# An antibody Fv against a helix-turn-helix domain-containing protein

The starting design is an antibody Fv that lays a largely acidic set of loops across a basic, helical face of its target, a helix-turn-helix domain-containing protein. The structures and effects described here are computed predictions, plausible but untested by experiment.

Target sequence: MAKRVNNEPLRAMAERMFVEEGMTAKAIAATIDVTEQTIGRWRKGIQGDISWDEKRKQYLTAPNNIKKVLMTELGDLAEGKDSRIDVKAIAAVTKAIELLSDKVSAQIAMAVFKEFDSWMAVQDPEAAVSFLEWHKMFLLYKAQQEQ

Starting design: VH: EVQLVESGGGLVQPGGSLRLSCAASGFNFAKYDMNWVRQAPGKGLEWVGEIGDEWNLGTTHYAESVKGRFTISRDDSKNSLYLQMNSLKTEDTAVYYCARDSDDYDPYEPYDGGFDPWGQGTTVTVSS VL: DIVMTQTPLSLSVTPGQPASISCKSSQSLVDIEGYNLLNWVLQKPGQSPQRLIYEASNRASGVPDRFSGSGSGTDFTLKISRVEAEDVGVYYCMQLYSDPTFGQGTKLEIK

The two are predicted to dock like this:
């Protein structure tokens, strides 16, 4: 293989199109002007990296992403548009989302608030201070719910 | 053993319809793109169309000669590929093969270039 | 569409002798990663096609090592080092750069 051509940036873009944007291999190939065979080869994963199919599965099974994708696909299906979710699997995916939604713990919420508070303090320090009491109250609510 | 078996061929009049089936076994059917290829009597091979795997949401693409008349579908729960042929013409007379595309899902298997295996074929004759 | 041109269209070979089939494409079949997107397929009498070579030079599983593929870009060659009776059939090249297209075929017969 020629080592002078660095395709890594193009491959990373194609990976995001496949994994996060849910594009088909044919659509990606047409968009970035490569062959379907190139997309197929990249899709398998390189040098021990997991396949794009597995990455998309992991991306879609994150709780927030699952709900967003499912609601979009169900809306598209109801309007007669193309859907990326198999109609036969909708009930199973919906049940998985319900189970994942019930799993948000006080510990997870605390980690999110720590990141949010740090970010908000840079954006609007007064607003960041005003949210602290609400974050405390919510964490107590979640902790009591888990007991 | 990986196998593809076509069925549903027969004699049909011009303007008629016919549905071909391809039964797959020995591999994870849902993970592969699938193709239809045909061969007119005494002629070479002609690609008919393809259908994407489960992650490509079963999108289809067709040769210009059949676009609008042929529809490819699949049922992954039955490991089956289908070709619905409408508005048939005498030019559609051929042996129809299904062929498996390359394995796009398993990073531990080498990329193999696709179109392997081919089925045994089913004969469609469009004649008055 | 990419046009694939095979020569010769018919080939008669004495058993044990070599055979060579040429395939030329109307445009380069080299992808962005440097792979030549060309397969060779054999259709034996009364049988369905079977893959012999993929990516111009890689033998498919179960294909004897007397078969070899070579070439790049627009010019490709399939060679059989020692033709056997079981090699009779029609050989096709096919491109996978775009919607697949096939050469017209080369019929191999034993002399």
């Amino acid at each position: 293989m020629a080592k002078r051509v660095n395709n890594e940036p193009l491959r990373a873009m194609a990976e995001r199109m496949f994994v996060e944007e849910g594009m088909t291999a044919k659509a990606i190939a047409a968009t970035i002007d490569v062959t379907e065979q190139t997309i197929g080869r990249w899709r398998k994963g390189i040098q021990g990296d997991i396949s794009w199919d597995e990455k998309r599965k992991q991306y879609l099974t994150a709780p927030n992403n699952i709900k967003k994708v499912l609601m979009t696909e169900l809306g598209d299906l109801a309007e007669g548009k193309d859907s990326r979710i198999d109609v036969k699997a909708i009930a199973a995916v919906t049940k998985a989302i319900e189970l994942l939604s019930d799993k948000v713990s006080a510990q997870i919420a605390m980690a999110v608030f720590k990141e949010f508070d740090s970010w908000m303090a840079v954006q609007d320090p007064e607003a960041a201070v005003s949210f602290l009491e609400w974050h405390k109250m919510f964490l107590l609510y979640k902790a009591q719910q888990e007991q | 053993e990986v196998q593809l078996v076509e069925s549903g061929g027969g004699l049909v009049q011009p303007g008629g319809s016919l549905r071909l089936s391809c039964a797959a076994s020995g591999f994870n059917f849902a993970k592969y793109d699938m193709n239809w290829v045909r061969q007119a009597p005494g002629k070479g091979l002609e690609w008919v169309g393809e259908i994407g795997d489960e992650w490509n949401l079963g999108t289809t693409h067709y040769a210009e000669s059949v676009k609008g008349r042929f529809t490819i579908s699949r049922d992954d729960s039955k490991n089956s590929l289908y070709l619905q042929m409408n508005s048939l013409k005498t030019e559609d007379t051929a042996v129809y093969y299904c062929a498996r595309d390359s394995d796009d899902y398993d990073p531990y298997e080498p990329y193999d270039g696709g179109f392997d295996p081919w089925g045994q074929g089913t004969t469609v004759t469009v004649s008055s | 569409d990419i046009v694939m041109t095979q020569t010769p269209l018919s080939l008669s070979v004495t058993p044990g002798q070599p055979a060579s089939i040429s395939c030329k494409s109307s445009q380069s079949l080299v992808d962005i990663e440097g792979y030549n997107l060309l397969n060779w397929v054999l259709q034996k009498p009364g049988q369905s096609p079977q893959r012999l070579i993929y990516e111009a030079s890689n033998r498919a599983s179960g294909v004897p090592d007397r078969f070899s593929g070579s070439g790049s870009g627009t010019d490709f060659t399939l060679k059989i080092s020692r033709v056997e009776a079981e090699d009779v059939g029609v050989y096709y090249c096919m491109q996978l750069y775009s919607d697949p297209t096939f050469g017209q075929g080369t019929k191999l017969e034993i002399k």

Binder residues carry H: or L: for the heavy or light chain, and target residues have no prefix. Numbering is sequential along each chain.

The Fv centres on the target helix running from Glu36 to Lys44. CDR-H3 covers Gly40, Arg43 and Lys44, while L:Asp31 and L:Glu55 pair with Arg41. CDR-L1 reaches out to Asn7 on one side, and on the other CDR-H2 meets Lys26, Arg43 and the helix carrying Arg56.

## CDR-H2 and the helix around Arg56

The first trial puts glutamate in place of H:Trp55, with no predicted gain or loss in binding. The tryptophan lies against Asp53, Arg56, Lys57 and Leu60. Glutamate gives up that broad surface for a salt bridge to Arg56 and contact with Arg43, though it sits near the like charge of Asp53. These effects seem to cancel, and the tryptophan stays.

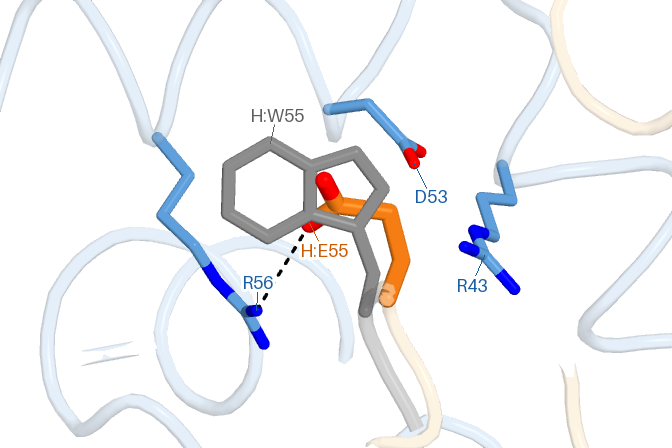
Glutamate (orange) in place of H:Trp55 (gray, from the old binder laid onto the new pose), with target residues Arg43, Asp53 and Arg56 in blue. Each close-up shows one of several predicted models, with close polar atoms joined by dashes; the discussion ignores those that don't recur across predictions.

## The patch around Gly40, Arg43 and Lys44

When phenylalanine is introduced in place of H:Tyr111, predicted binding improves, and this becomes the best design so far. The ring still covers Gly40, Arg41 and Lys44. Tyrosine's hydrogen bond to Gln37 disappears, but Gln37 now rests against the ring and bonds to the backbone of H:Gly113. Removing the hydroxyl may let the glutamine settle with a better partner.

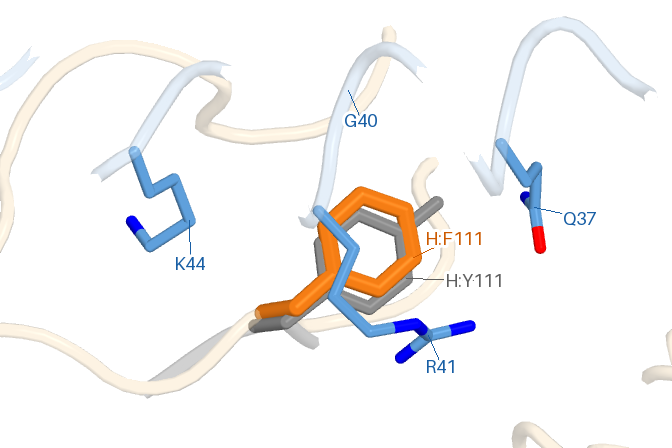
Phenylalanine in place of H:Tyr111, with target residues Gln37, Gly40, Arg41 and Lys44.

Relative to the best design so far, tyrosine in place of H:Asp104 makes the Fv a poorer predicted binder. Both side chains lie against Gly40 and Arg43, but tyrosine is bulkier and offers the arginine no negative charge. In CDR-H2, H:Trp55 also slips off Leu60 and H:Asn56 off Thr24, suggesting that accommodating the ring disturbs the neighbouring loop.

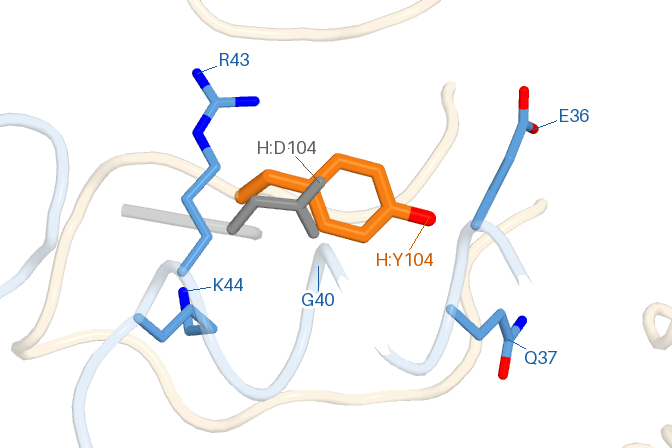
Tyrosine in place of H:Asp104, with target residues Glu36, Gln37, Gly40, Arg43 and Lys44.

Consider proline in place of H:Asp53, which is predicted to worsen binding greatly. The aspartate forms a salt bridge with Arg43, and the mutant cannot be placed reliably on the target. Proline both removes the charge and constrains the CDR-H2 backbone, so either could be responsible.

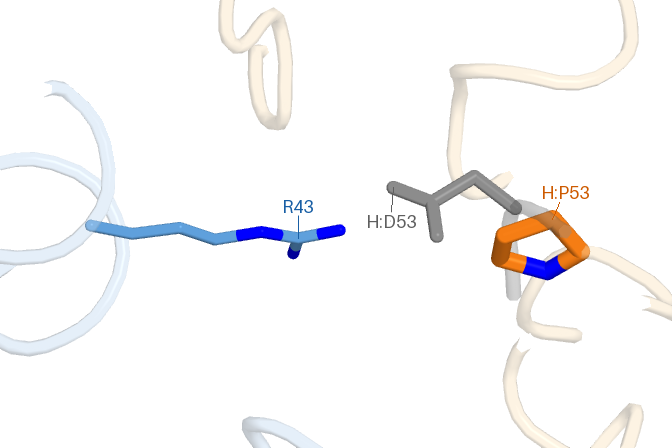
Proline in place of H:Asp53, with target residue Arg43.

Against the best design so far, glutamate in place of H:Asp104 sharply weakens the modelled association. The charge is unchanged, yet the longer side chain leaves Gly40 and Arg43 and only grazes Lys44, and the bond from H:Gly113 to Gln37 is lost. Together with the tyrosine result, this suggests that the site needs a short side chain and that charge alone is insufficient.

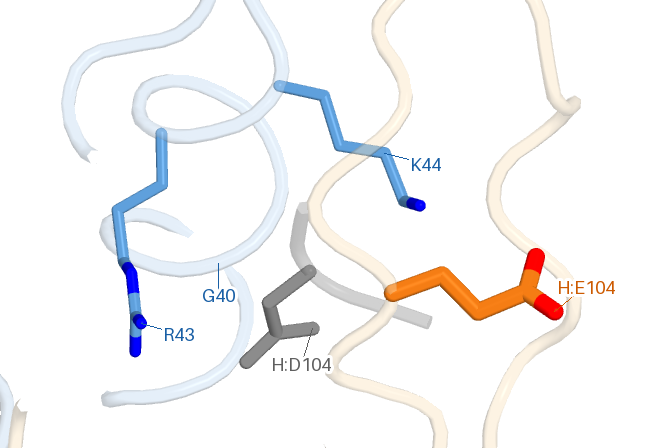
Glutamate in place of H:Asp104, with target residues Gly40, Arg43 and Lys44.

The variant with glycine in place of H:Pro110 is predicted to bind worse and is dropped. Proline merely brushes Lys44, and glycine makes no lasting contact. Nearby, however, H:Asp104 comes away from Gly40 and Arg43, and H:Asp106 loses its backbone hydrogen bond with Lys44. The rigid proline probably holds CDR-H3 in shape for its neighbours.

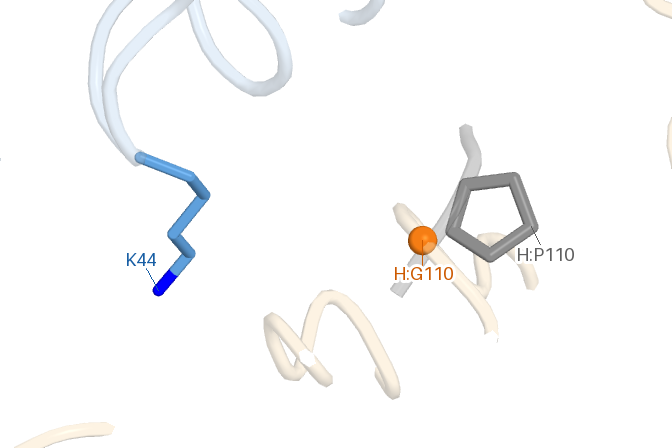
Glycine in place of H:Pro110, with target residue Lys44.

## CDR-L1, from the target's N terminus to Gln37

When tyrosine goes in place of L:Gly34, computed binding is weakened. Glycine has no stable contact with the target, and the new ring only skims Lys3 and Val5. Elsewhere L:Ile32 gains Thr38 while H:Asn56 loses Thr24. The contacts do not clearly explain the result, although the loop may need glycine's backbone freedom.

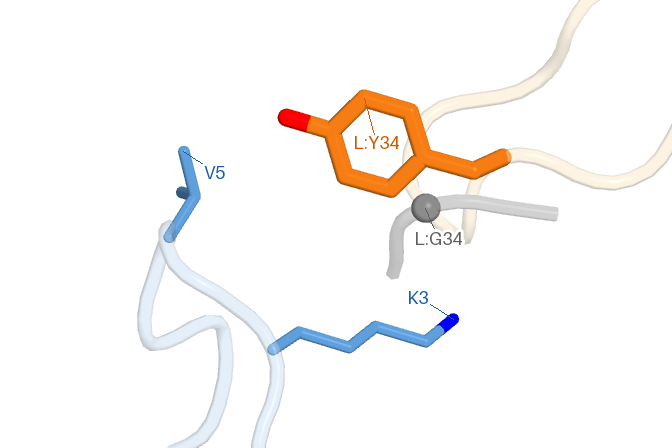
Tyrosine in place of L:Gly34, with target residues Lys3 and Val5.

Compared with the best design so far, histidine in place of L:Leu37 makes a far poorer predicted binder. Leucine sits against Thr35 and Gln37, and histidine keeps those contacts while adding hydrogen bonds to both. The cost may lie in CDR-H3, where H:Tyr105 takes over from H:Asp104 at Gly40 and Arg43, and H:Asp103 loses its backbone bond with Lys44. New hydrogen bonds need not pay for a rearrangement next door.

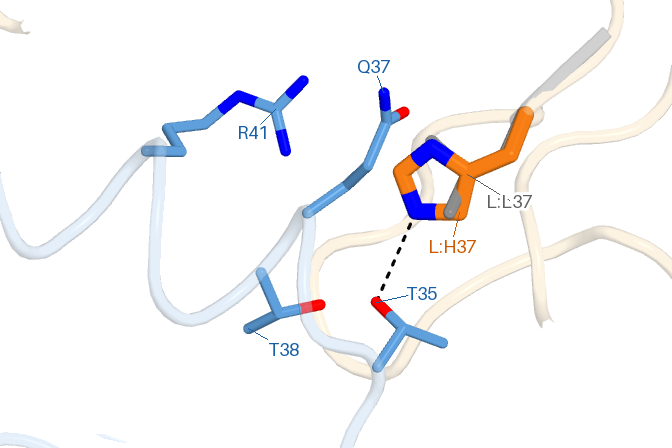
Histidine in place of L:Leu37, with the old binder laid onto the new pose and target residues Thr35, Gln37, Thr38 and Arg41.

Take next tyrosine in place of L:Ile32, which is expected to worsen binding severely. Isoleucine nestles against Asn7 and Val34 and makes a backbone hydrogen bond with Asn7. The mutant has no dependable modelled orientation, so its contacts cannot be read, but a large ring may simply not fit here.

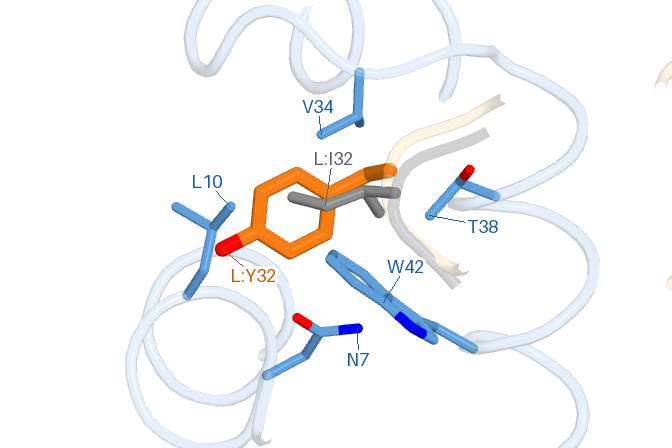
Tyrosine in place of L:Ile32, with target residues Asn7, Leu10, Val34, Thr38 and Trp42.

## CDR-H3 and CDR-L1 along the central helix

Relative to the best design so far, glutamine in place of H:Phe111 weakens the predicted association. Glutamine still reaches Arg41 and Lys44 but no longer covers Gln37 and Gly40, and H:Asp104 again leaves its patch. A glycine exposes the backbone of its helix, and a flat ring probably covers that surface better than a flexible polar chain does.

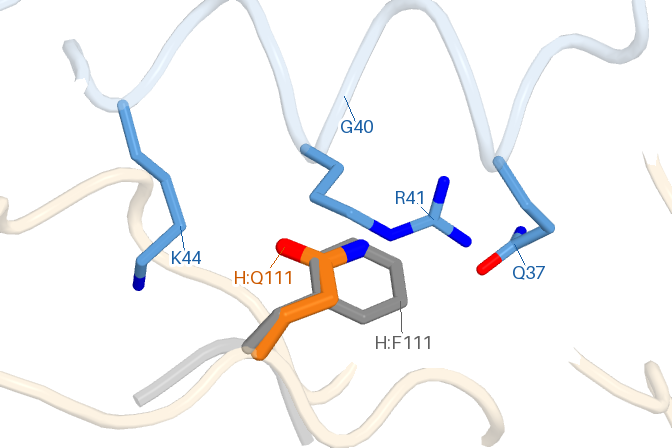
Glutamine in place of H:Phe111, with target residues Gln37, Gly40, Arg41 and Lys44.

The variant with aspartate in place of H:Glu109 is dropped, with much worse predicted binding. Either residue makes the same backbone hydrogen bond with Lys44, so the direct contact does not explain the difference. H:Asp103 does lose its salt bridge to Lys44, and H:Gly113 its bond to Gln37, which hints that the shorter acid changes how the loop sits.

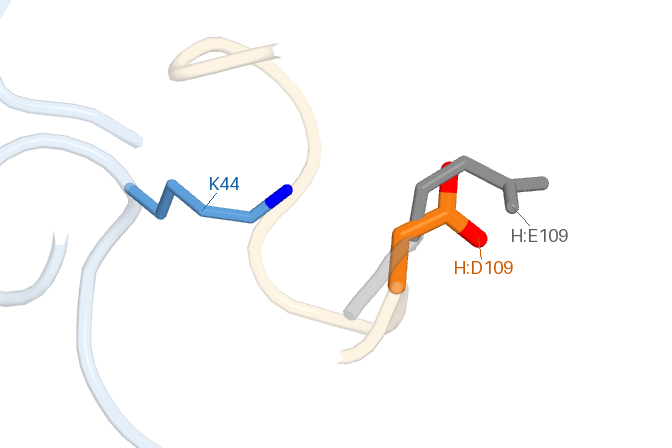
Aspartate in place of H:Glu109, with target residue Lys44.

When leucine is introduced in place of L:Ile32, predicted binding is greatly weakened. As with tyrosine, the fit against Asn7 and Val34 gives way to a complex too uncertain to interpret. Leucine matches isoleucine in size and hydrophobicity, so bulk cannot explain both trials. Isoleucine's particular shape, branched next to the backbone, is the likelier requirement.

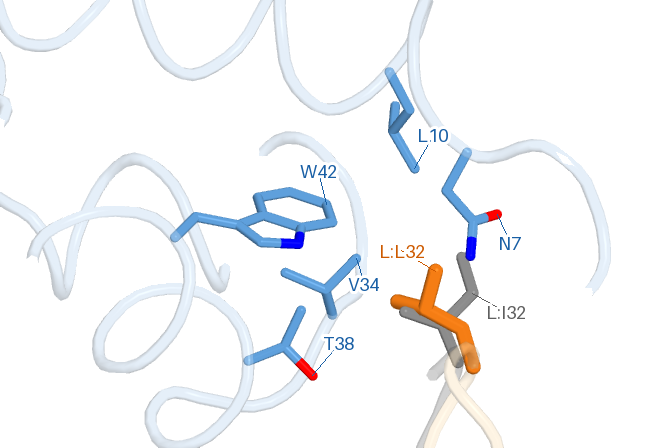
Leucine in place of L:Ile32, with target residues Asn7, Leu10, Val34, Thr38 and Trp42.

Set beside the best design so far, aspartate in place of L:Tyr35 makes a much poorer predicted binder. The tyrosine leans on Arg41, and without it no convincing arrangement emerges. An acid might seem a natural partner for arginine, but Arg41 already has L:Asp31 and L:Glu55. Aspartate probably crowds like charges together while removing a useful aromatic surface.

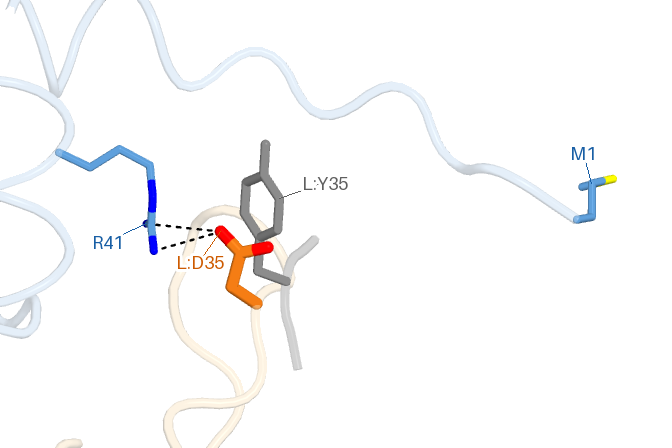
Aspartate in place of L:Tyr35, with target residues Met1 and Arg41.

## The heavy chain at the Thr24 loop and the central helix

Relative to the best design so far, tyrosine in place of H:Leu57 greatly strengthens the predicted association, and the mutation is carried forward alongside H:Phe111. Leucine at this stage touches only Thr24. Tyrosine keeps that contact, extends over Gly22, and hydrogen bonds to the Gly22 backbone and to Arg56. Its ring and hydroxyl appear well suited to bridging this target loop and the neighbouring helix, even though H:Asp33 ends up near the like charge of Glu36.

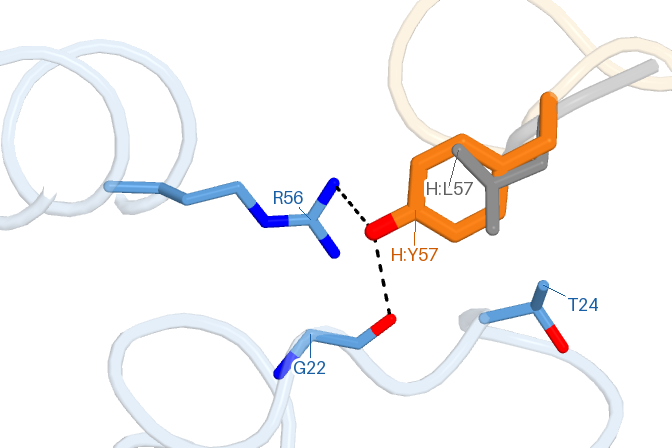
Tyrosine in place of H:Leu57, with target residues Gly22, Thr24 and Arg56.

On this new background, isoleucine in place of H:Phe111 weakens the computed association, so phenylalanine stays. Like glutamine, isoleucine keeps Arg41 and Lys44 but loses Gln37 and Gly40, and here the bond from H:Gly113 to Gln37 goes too. Hydrophobicity alone seems no substitute for the reach and flat face of the ring.

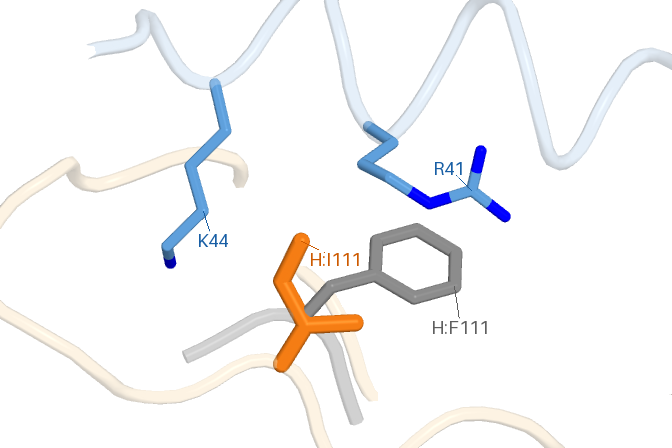
Isoleucine in place of H:Phe111, with the old binder laid onto the new pose and target residues Arg41 and Lys44.

## The interface as a whole

The best design overall carries phenylalanine in place of H:Tyr111 and tyrosine in place of H:Leu57. It is predicted to bind far better than the starting design, and its interface is modelled with confidence.

Final design: VH: EVQLVESGGGLVQPGGSLRLSCAASGFNFAKYDMNWVRQAPGKGLEWVGEIGDEWNYGTTHYAESVKGRFTISRDDSKNSLYLQMNSLKTEDTAVYYCARDSDDYDPYEPFDGGFDPWGQGTTVTVSS VL: DIVMTQTPLSLSVTPGQPASISCKSSQSLVDIEGYNLLNWVLQKPGQSPQRLIYEASNRASGVPDRFSGSGSGTDFTLKISRVEAEDVGVYYCMQLYSDPTFGQGTKLEIK

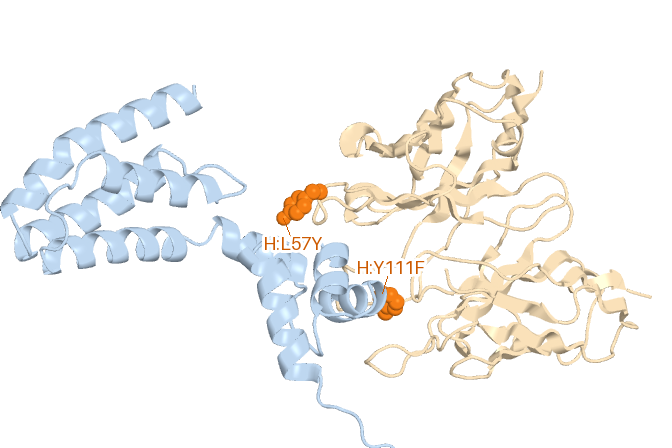
The whole final complex, with the target in pale blue, the binder in pale orange and the side chains that differ from the start as orange spheres.

The predictions favor a binder that meets this target's basic residues with precisely placed acids: H:Glu50 at Lys26, H:Asp53 and the short H:Asp104 at Arg43, H:Asp103 at Lys44, and L:Asp31 and L:Glu55 at Arg41. Among these, only H:Asp53 and H:Asp104 are probed by mutation. Around the charges, the predictions favor aromatic rings, with H:Phe111 over Gln37 and Gly40, L:Tyr35 against Arg41, and H:Tyr57 bonding to Gly22 and Arg56. They also favor the specific aliphatic shapes of L:Ile32 and L:Leu37. The position of H:Trp55 looks more forgiving, since it accepts glutamate.

The changes to avoid, on this evidence, are more acid beside Arg41, proline at H:Asp53, and replacement of likely loop-shaping residues such as H:Pro110 and L:Gly34. Conservative swaps deserve equal caution, because a small change of length or branching at H:Asp104, H:Glu109 or L:Ile32 brings a large predicted loss of binding.